Interviewer: The target is a thioredoxin family protein from Pseudomonadota, with this sequence: MKKIEVLGTGCKKCVTTAEQIEAVAGELGIEVTVEKVTDPAAIMGYQVMSTPAVAIDGTLVHSGSVPNRERIESLLKG

The starting design is a 90-residue minibinder: SQNELFTVKVMRIFLKKVLKRAVKINPKSKKKKRRILRQFRRFARKNAVNGRVTFKKFLKFLPRAIGHPRMNPDDAAAVLKELRKIAAAQ

Here is the predicted structure of the unmutated complex.
């Protein structure tokens, strides 16, 4: 089971990112937990260049855009 | 708003929260943390009036110091909200 953090202030793009990750994980049969992280100190601790961003199991793997389906599949399968 | 004033102490508390998380995520950043705190002390000396600094000036300092290039308005609003929370707890 992968722990996924969607980093951002809870804006529309961040909600969309979390929803799409859950949907793709469900289609692939991959168990995930998705937490939306909105605390700005926590977000800045990852030193992201911009939000929305995605961390998997504590490692930043994506930033600066809502990832498309192909990107999400790649991130979940890695 | 951007002209809202916060004490140097409140800003330091927020910055330390950021740096504590950064070191937890990547322990090799410990030396960078010390450099950033030194930069903050210089920033505070230069910009504080009666121990207070505007949010606008902090927003210019913070992204450059930690390598976060530019905040969108929602991210900046979240920082403002957190500074207000810290200030209320003092």
């Amino acid at each position: 089971m992968k722990k996924i953090e969607v980093l951002g202030t809870g804006c529309k793009k961040c909600v969309t990112t979390a929803e799409q990750i859950e949907a793709v994980a469900g289609e692939l049969g991959i168990e995930v937990t998705v937490e939306k992280v909105t605390d700005p100190a926590a977000i800045m601790g990852y030193q992201v260049m911009s939000t929305p961003a995605v961390a998997i199991d504590g490692t930043l793997v994506h930033s600066g855009s809502v990832p498309n389906r192909e990107r999400i599949e790649s991130l979940l399968k890695g | 708003s951007q002209n809202e004033l916060f004490t140097v102490k409140v800003m330091r508390i927020f910055l330390k929260k950021v740096l504590k998380r950064a070191v937890k995520i990547n322990p090799k950043s410990k030396k960078k943390k010390r450099r950033i705190l030194r930069q903050f002390r210089r920033f505070a000396r230069k910009n504080a009036v009666n121990g207070r600094v505007t949010f606008k000036k902090f927003l210019k300092f913070l992204p450059r110091a930690i390598g976060h290039p530019r905040m969108n308005p929602d991210d900046a609003a979240a920082v403002l909200k957190e500074l207000r929370k810290i200030a209320a707890a003092q």

Designer: All the structures and outcomes here are computed predictions, untested by experiment.

Interviewer: What happens with V18→I in the binder's first helix and H68→F in one of its loops?

Designer: Predicted affinity decreases sharply. V18 originally rests against the target's A41 and M44, and H68 against its V48 and M49. Larger side chains may crowd those sites, but the variant cannot be placed reliably on the target, and neither swap can be blamed alone.

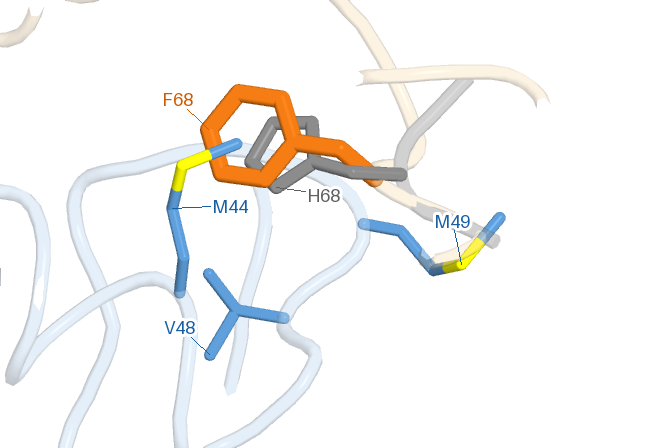
H68→F is overlaid on the earlier pose, with the old side chain gray, the new one orange and target residues M44, V48 and M49 blue. The close-ups each come from a single predicted structure, whose polar contacts are dashed; the text counts only contacts that most of the models share.

Interviewer: And A22→N, in the first helix?

Designer: It is predicted to impair binding. Alanine sits against the target's G45, whereas asparagine leaves the binding arrangement uncertain. A polar amide may be costly to bury there.

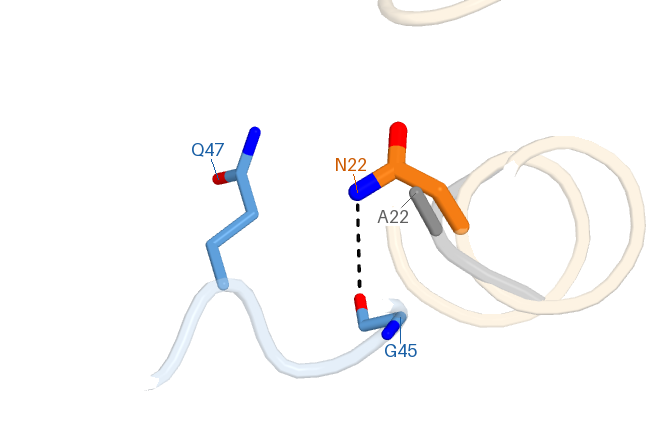
A22→N is shown with target residues G45 and Q47.

Interviewer: What about F14→V, earlier in that helix?

Designer: The predicted effect is strongly negative. The phenylalanine ring covers P40, A41 and M44, a hydrophobic patch on a target helix. With valine, no dependable complex emerges, probably because it is too short to span that patch.

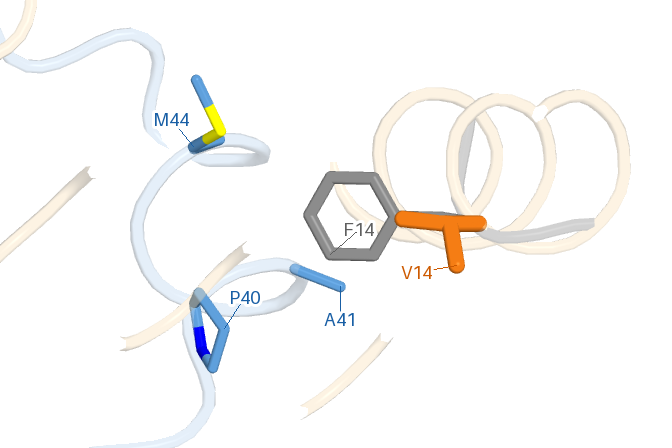
F14→V is overlaid on the earlier pose beside target residues P40, A41 and M44.

Interviewer: How does L62→F, in the third helix, fare with H68→I?

Designer: The calculation disfavors the pair. L62 normally meets the target's M44, and H68 its V48 and M49. The variant's placement is too uncertain for contacts to explain the result. The starting sequence remains the working design.

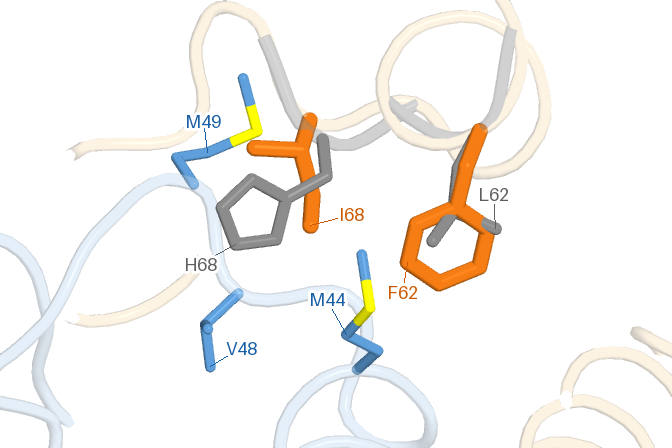
L62→F and H68→I are overlaid on the earlier pose near target residues M44, V48 and M49.

Interviewer: What do K17→R and R21→N do in the first helix?

Designer: They are predicted to boost binding, and both enter the working design. N21 keeps arginine's contact with the target's A42 and adds a hydrogen bond to the backbone of its A41, which either residue at binder position 17 only grazes. The short amide's bond is a plausible cause, though the swaps are not separated.

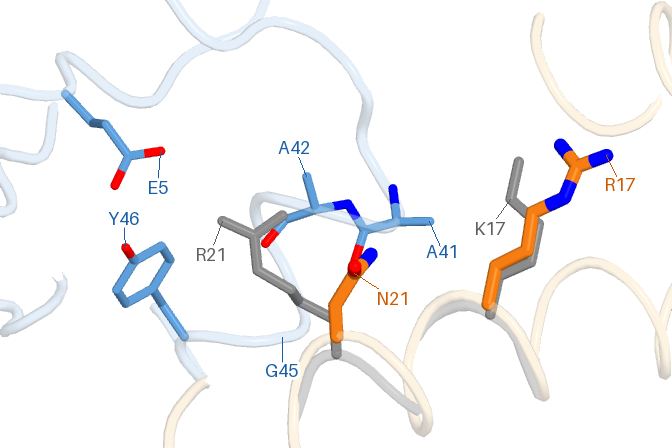
K17→R and R21→N appear with target residues including A41, A42 and G45.

Interviewer: Suppose N21→M follows.

Designer: Predicted affinity decreases, so N21 stays. Methionine still touches the target's A42 but cannot donate a hydrogen bond to the neighboring A41 backbone, which suggests that this bond matters.

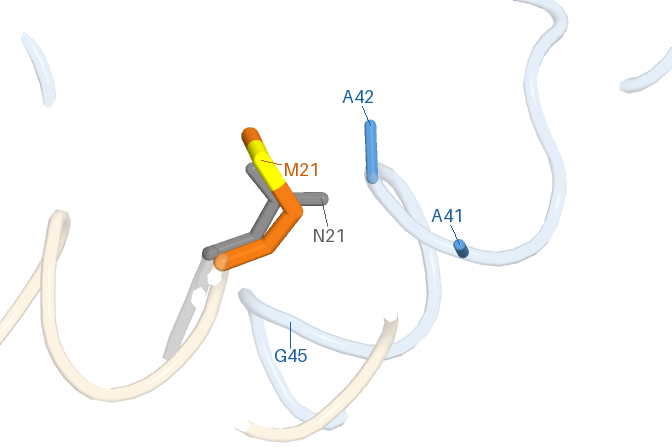
N21→M is shown beside target residues A41, A42 and G45.

Interviewer: And N72→Q, in the loop before the fourth helix?

Designer: The predicted effect is neutral, and N72 stays. Asparagine skims the target's T51, while the longer glutamine hydrogen-bonds to its S50. A new bond may only repay the cost of giving up bonds to water.

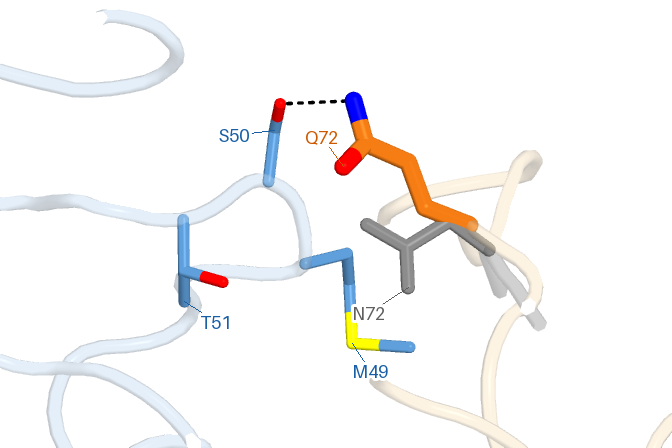
N72→Q is drawn with target residues M49, S50 and T51.

Interviewer: What comes of D75→L, within the fourth helix?

Designer: Predicted affinity increases, and the swap is carried forward. Aspartate's hydrogen bond to the target's T51 gives way to leucine contacts with its P40, I43 and M49, a surface that seems better suited to a hydrocarbon than a charge. The binder's N72 also gains a backbone-to-backbone hydrogen bond with the target's M49 and contact with its S50, although binder I66 loses touch with target M44.

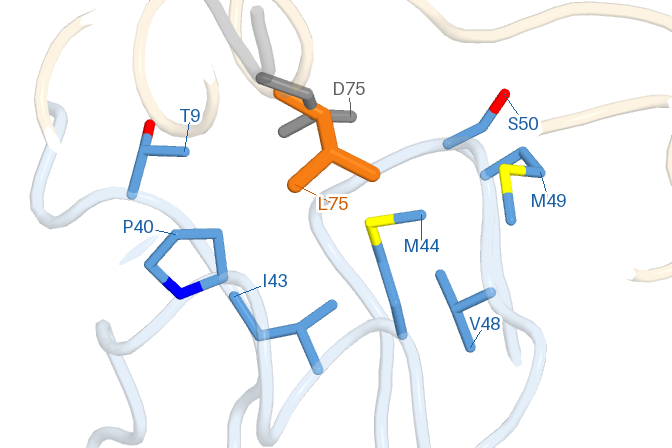
D75→L appears among target residues including P40, I43, M44 and M49.

Interviewer: Back in the first helix, what about I25→E?

Designer: It is predicted to diminish binding. Isoleucine lies across the target's G45 and Y46, while glutamate retains only Y46. It probably brings a charge to a spot better served by nonpolar cover.

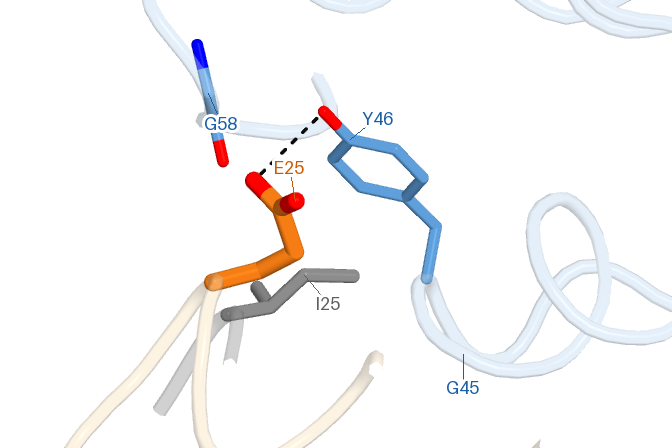
I25→E is shown near target residues G45, Y46 and G58.

Interviewer: How does A22→M compare with the working design?

Designer: It is favored by the calculation and kept. Methionine preserves alanine's contact with the target's G45 and extends to its Q47. The flexible, nonpolar chain can presumably settle along surface that alanine cannot reach.

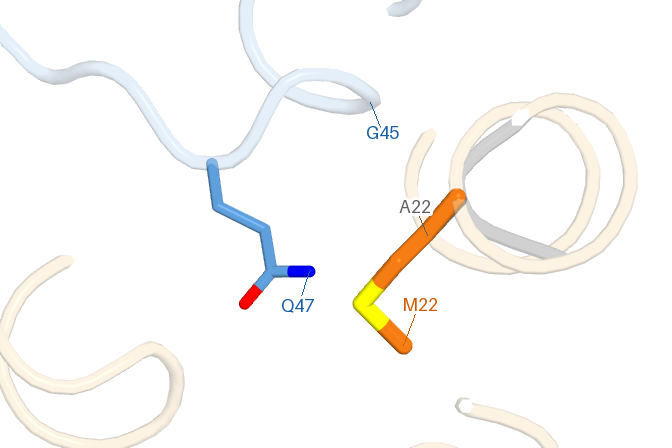
A22→M is drawn beside target residues G45 and Q47.

Interviewer: And I25→V?

Designer: Predicted binding hardly changes, so I25 remains. Like glutamate, valine keeps the target's Y46 and loses its G45. That suggests glutamate's penalty comes from its chemistry more than from the missing contact.

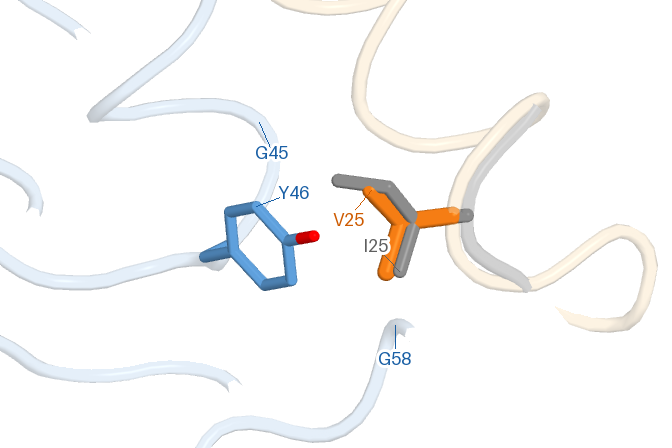
I25→V appears with target residues G45, Y46 and G58.

Interviewer: What happens when F14→W accompanies N21→I?

Designer: The predicted effect is negative. Tryptophan covers the same target residues as phenylalanine. Isoleucine touches the target's A41, A42 and G45 but forfeits the backbone hydrogen bond, and binder L75 loses a contact it now has with target M44. The missing bond echoes N21→M, but the bulkier ring could also contribute.

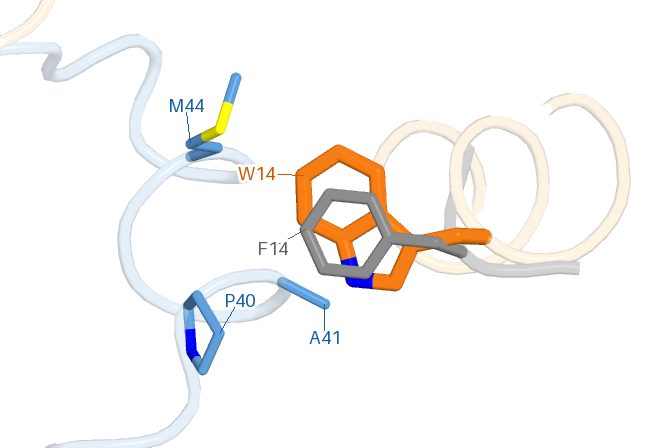
F14→W is shown against target residues P40, A41 and M44.

Interviewer: How about N72→D in the loop, with E82→W in the fourth helix?

Designer: This variant is predicted to improve binding and becomes the working design. D72 retains the interactions with the target's M49 and S50, adding hydrogen bonds to the backbone and side chain of its T51. W82 stays against the target's P40 and hydrogen-bonds to its D39, where glutamate brought two negative charges close together. Binder R17 also settles against target A41. Both swaps make chemical sense, and their shares are unknown.

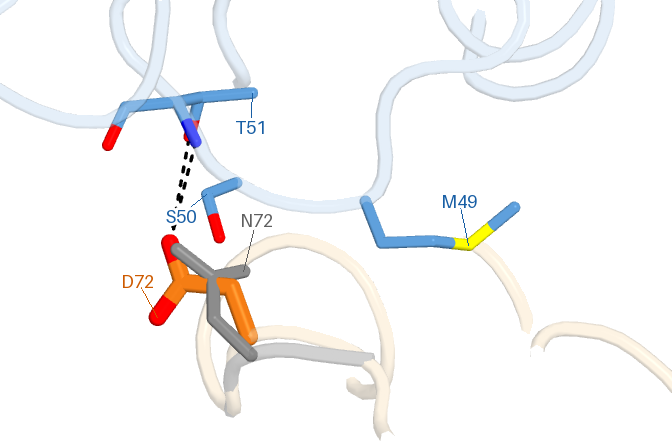
N72→D is drawn with target residues M49, S50 and T51.

Interviewer: What does D74→Q do in the fourth helix?

Designer: Predicted affinity holds about level, and the swap is left out. Aspartate brushes the target's T9, and glutamine brushes its T9 and C11. The position seems too peripheral to matter much.

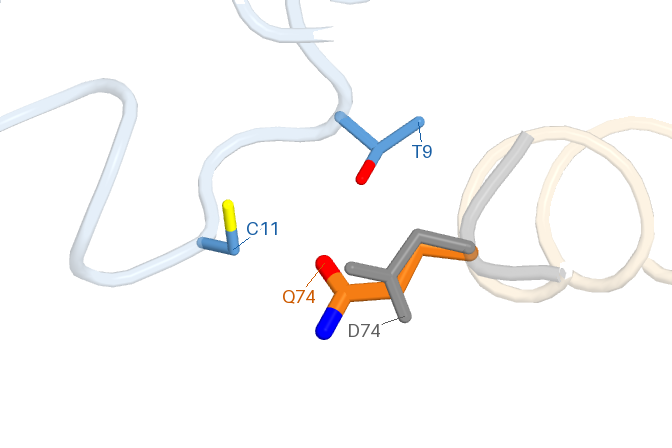
D74→Q appears near target residues T9 and C11.

Interviewer: And I66→V, in the third helix?

Designer: The calculation has no clear preference, so I66 stays. Isoleucine touches the target's Q47 and M49, the smaller valine only Q47. Meanwhile, binder D72 gains a hydrogen bond to target S50, perhaps offsetting the loss.

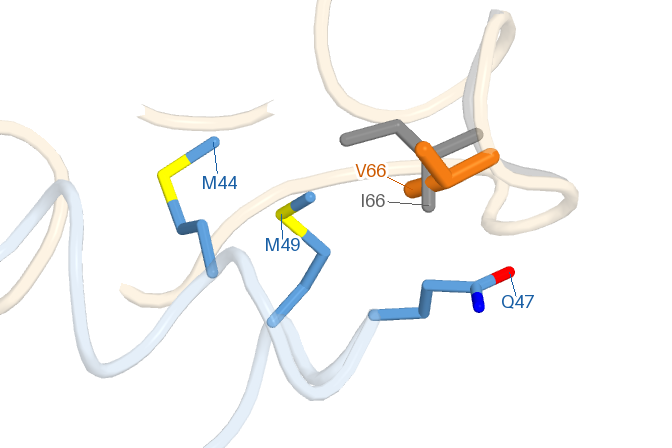
I66→V is shown with target residues M44, Q47 and M49.

Interviewer: What is the outcome of M22→Y?

Designer: Tyrosine is predicted to impair binding. It still meets the target's G45 and Q47, but K32, in the binder's second helix, loses its hydrogen bond to that Q47, and binder L75 parts from target M44. The rigid ring may disturb the surrounding fit.

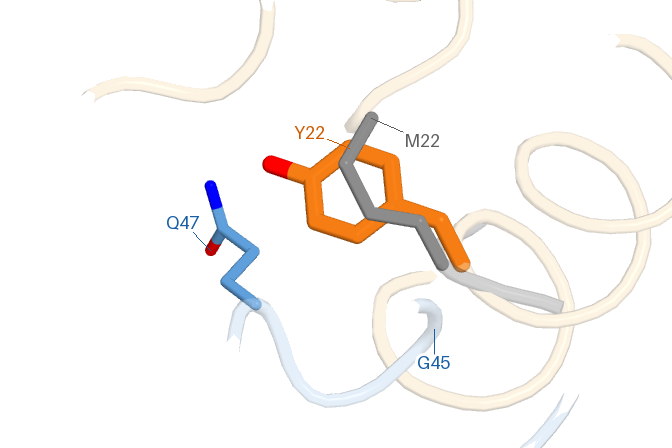
M22→Y is drawn against target residues G45 and Q47.

Interviewer: And M22→N?

Designer: Predicted affinity decreases, leaving M22 in place. Asparagine touches the target's G45 and hydrogen-bonds to its backbone, but the contact with target Q47 disappears, as does binder K32's bond to it. One new polar bond apparently cannot replace methionine's reach.

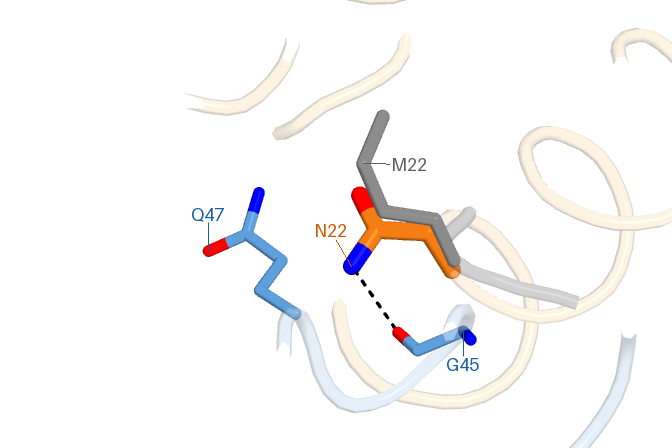
M22→N appears beside target residues G45 and Q47.

Interviewer: How does W82→Y fare?

Designer: The predicted effect is negligible, and W82 is retained. Tyrosine rests on the target's P40 and A41 without bonding to its D39, while binder R17 loses its hold on target A41. The D39 bond therefore looks dispensable when an uncharged ring occupies this spot.

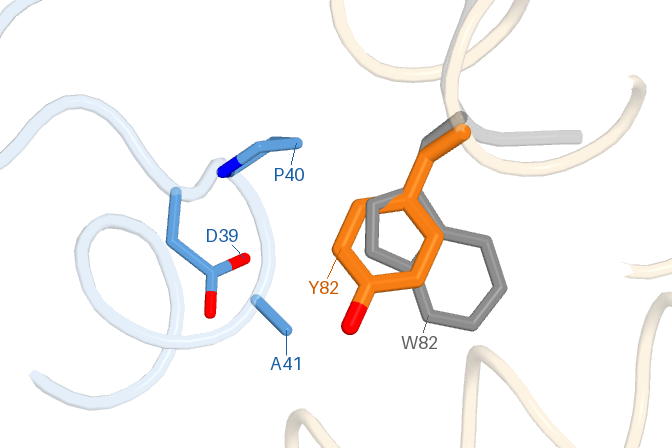
W82→Y is shown with target residues D39, P40 and A41.

Interviewer: What about the loop swaps M71→S and D72→T together?

Designer: They are predicted to diminish binding greatly. M71 nestles against the target's M44 and M49, whereas serine scarcely reaches M49. Threonine keeps the interactions with the target's M49 and S50 but loses both bonds to its T51. Binder H68 also loses a hydrogen bond to the target's Q47 backbone. A new salt bridge from binder R17 to target D39 and contact between binder I66 and target M44 do not compensate. Lost hydrophobic cover and lost bonds may both contribute.

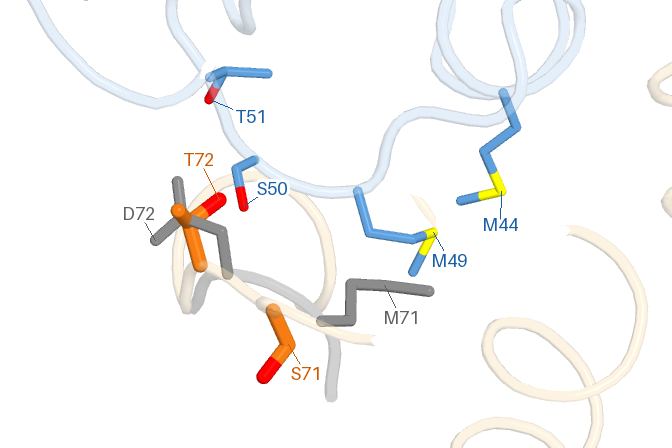
M71→S and D72→T appear with target residues M44, M49, S50 and T51.

Interviewer: Which design comes out best overall?

Designer: The one carrying K17→R, R21→N, A22→M, N72→D, D75→L and E82→W. Its interface is modelled with confidence, and its predicted binding is far better than the starting design's.

Its sequence is: SQNELFTVKVMRIFLKRVLKNMVKINPKSKKKKRRILRQFRRFARKNAVNGRVTFKKFLKFLPRAIGHPRMDPDLAAAVLKWLRKIAAAQ

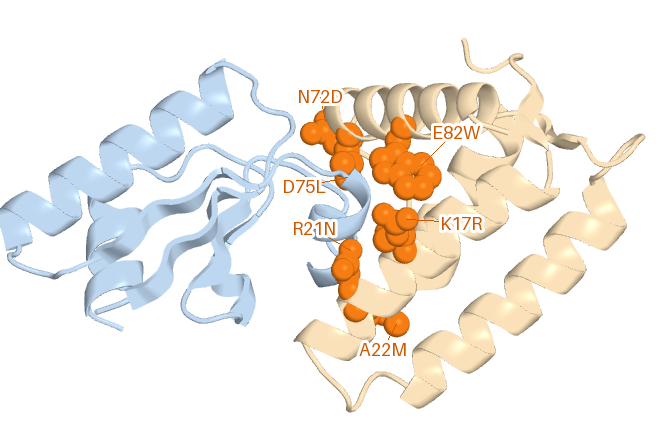
The whole final complex shows the target in pale blue and the binder in pale orange, with side chains that differ from the start as orange spheres.

Interviewer: What does this target want from a binder?

Designer: The predictions favor hydrophobic cover over the target's P40, A41, I43, M44 and M49. On the binder, that means an aromatic ring at 14 and leucine at 75, supported by V18, L62 and M71, although those three are only changed in pairs. Along the target's G45 to Q47, they favor flexible methionine at binder position 22 and isoleucine or valine at 25.

Around that core, they favor short polar side chains that reach the target's backbone: asparagine at 21 for A41 and, probably, aspartate at 72 for T51. At binder position 82, tryptophan and tyrosine serve about equally.

They argue against acidic side chains at binder positions 25 and 75, and probably at 82, beside the target's D39. They also disfavor shrinking 14 to valine, placing tyrosine or asparagine at 22, and giving up the loop's methionine and aspartate together.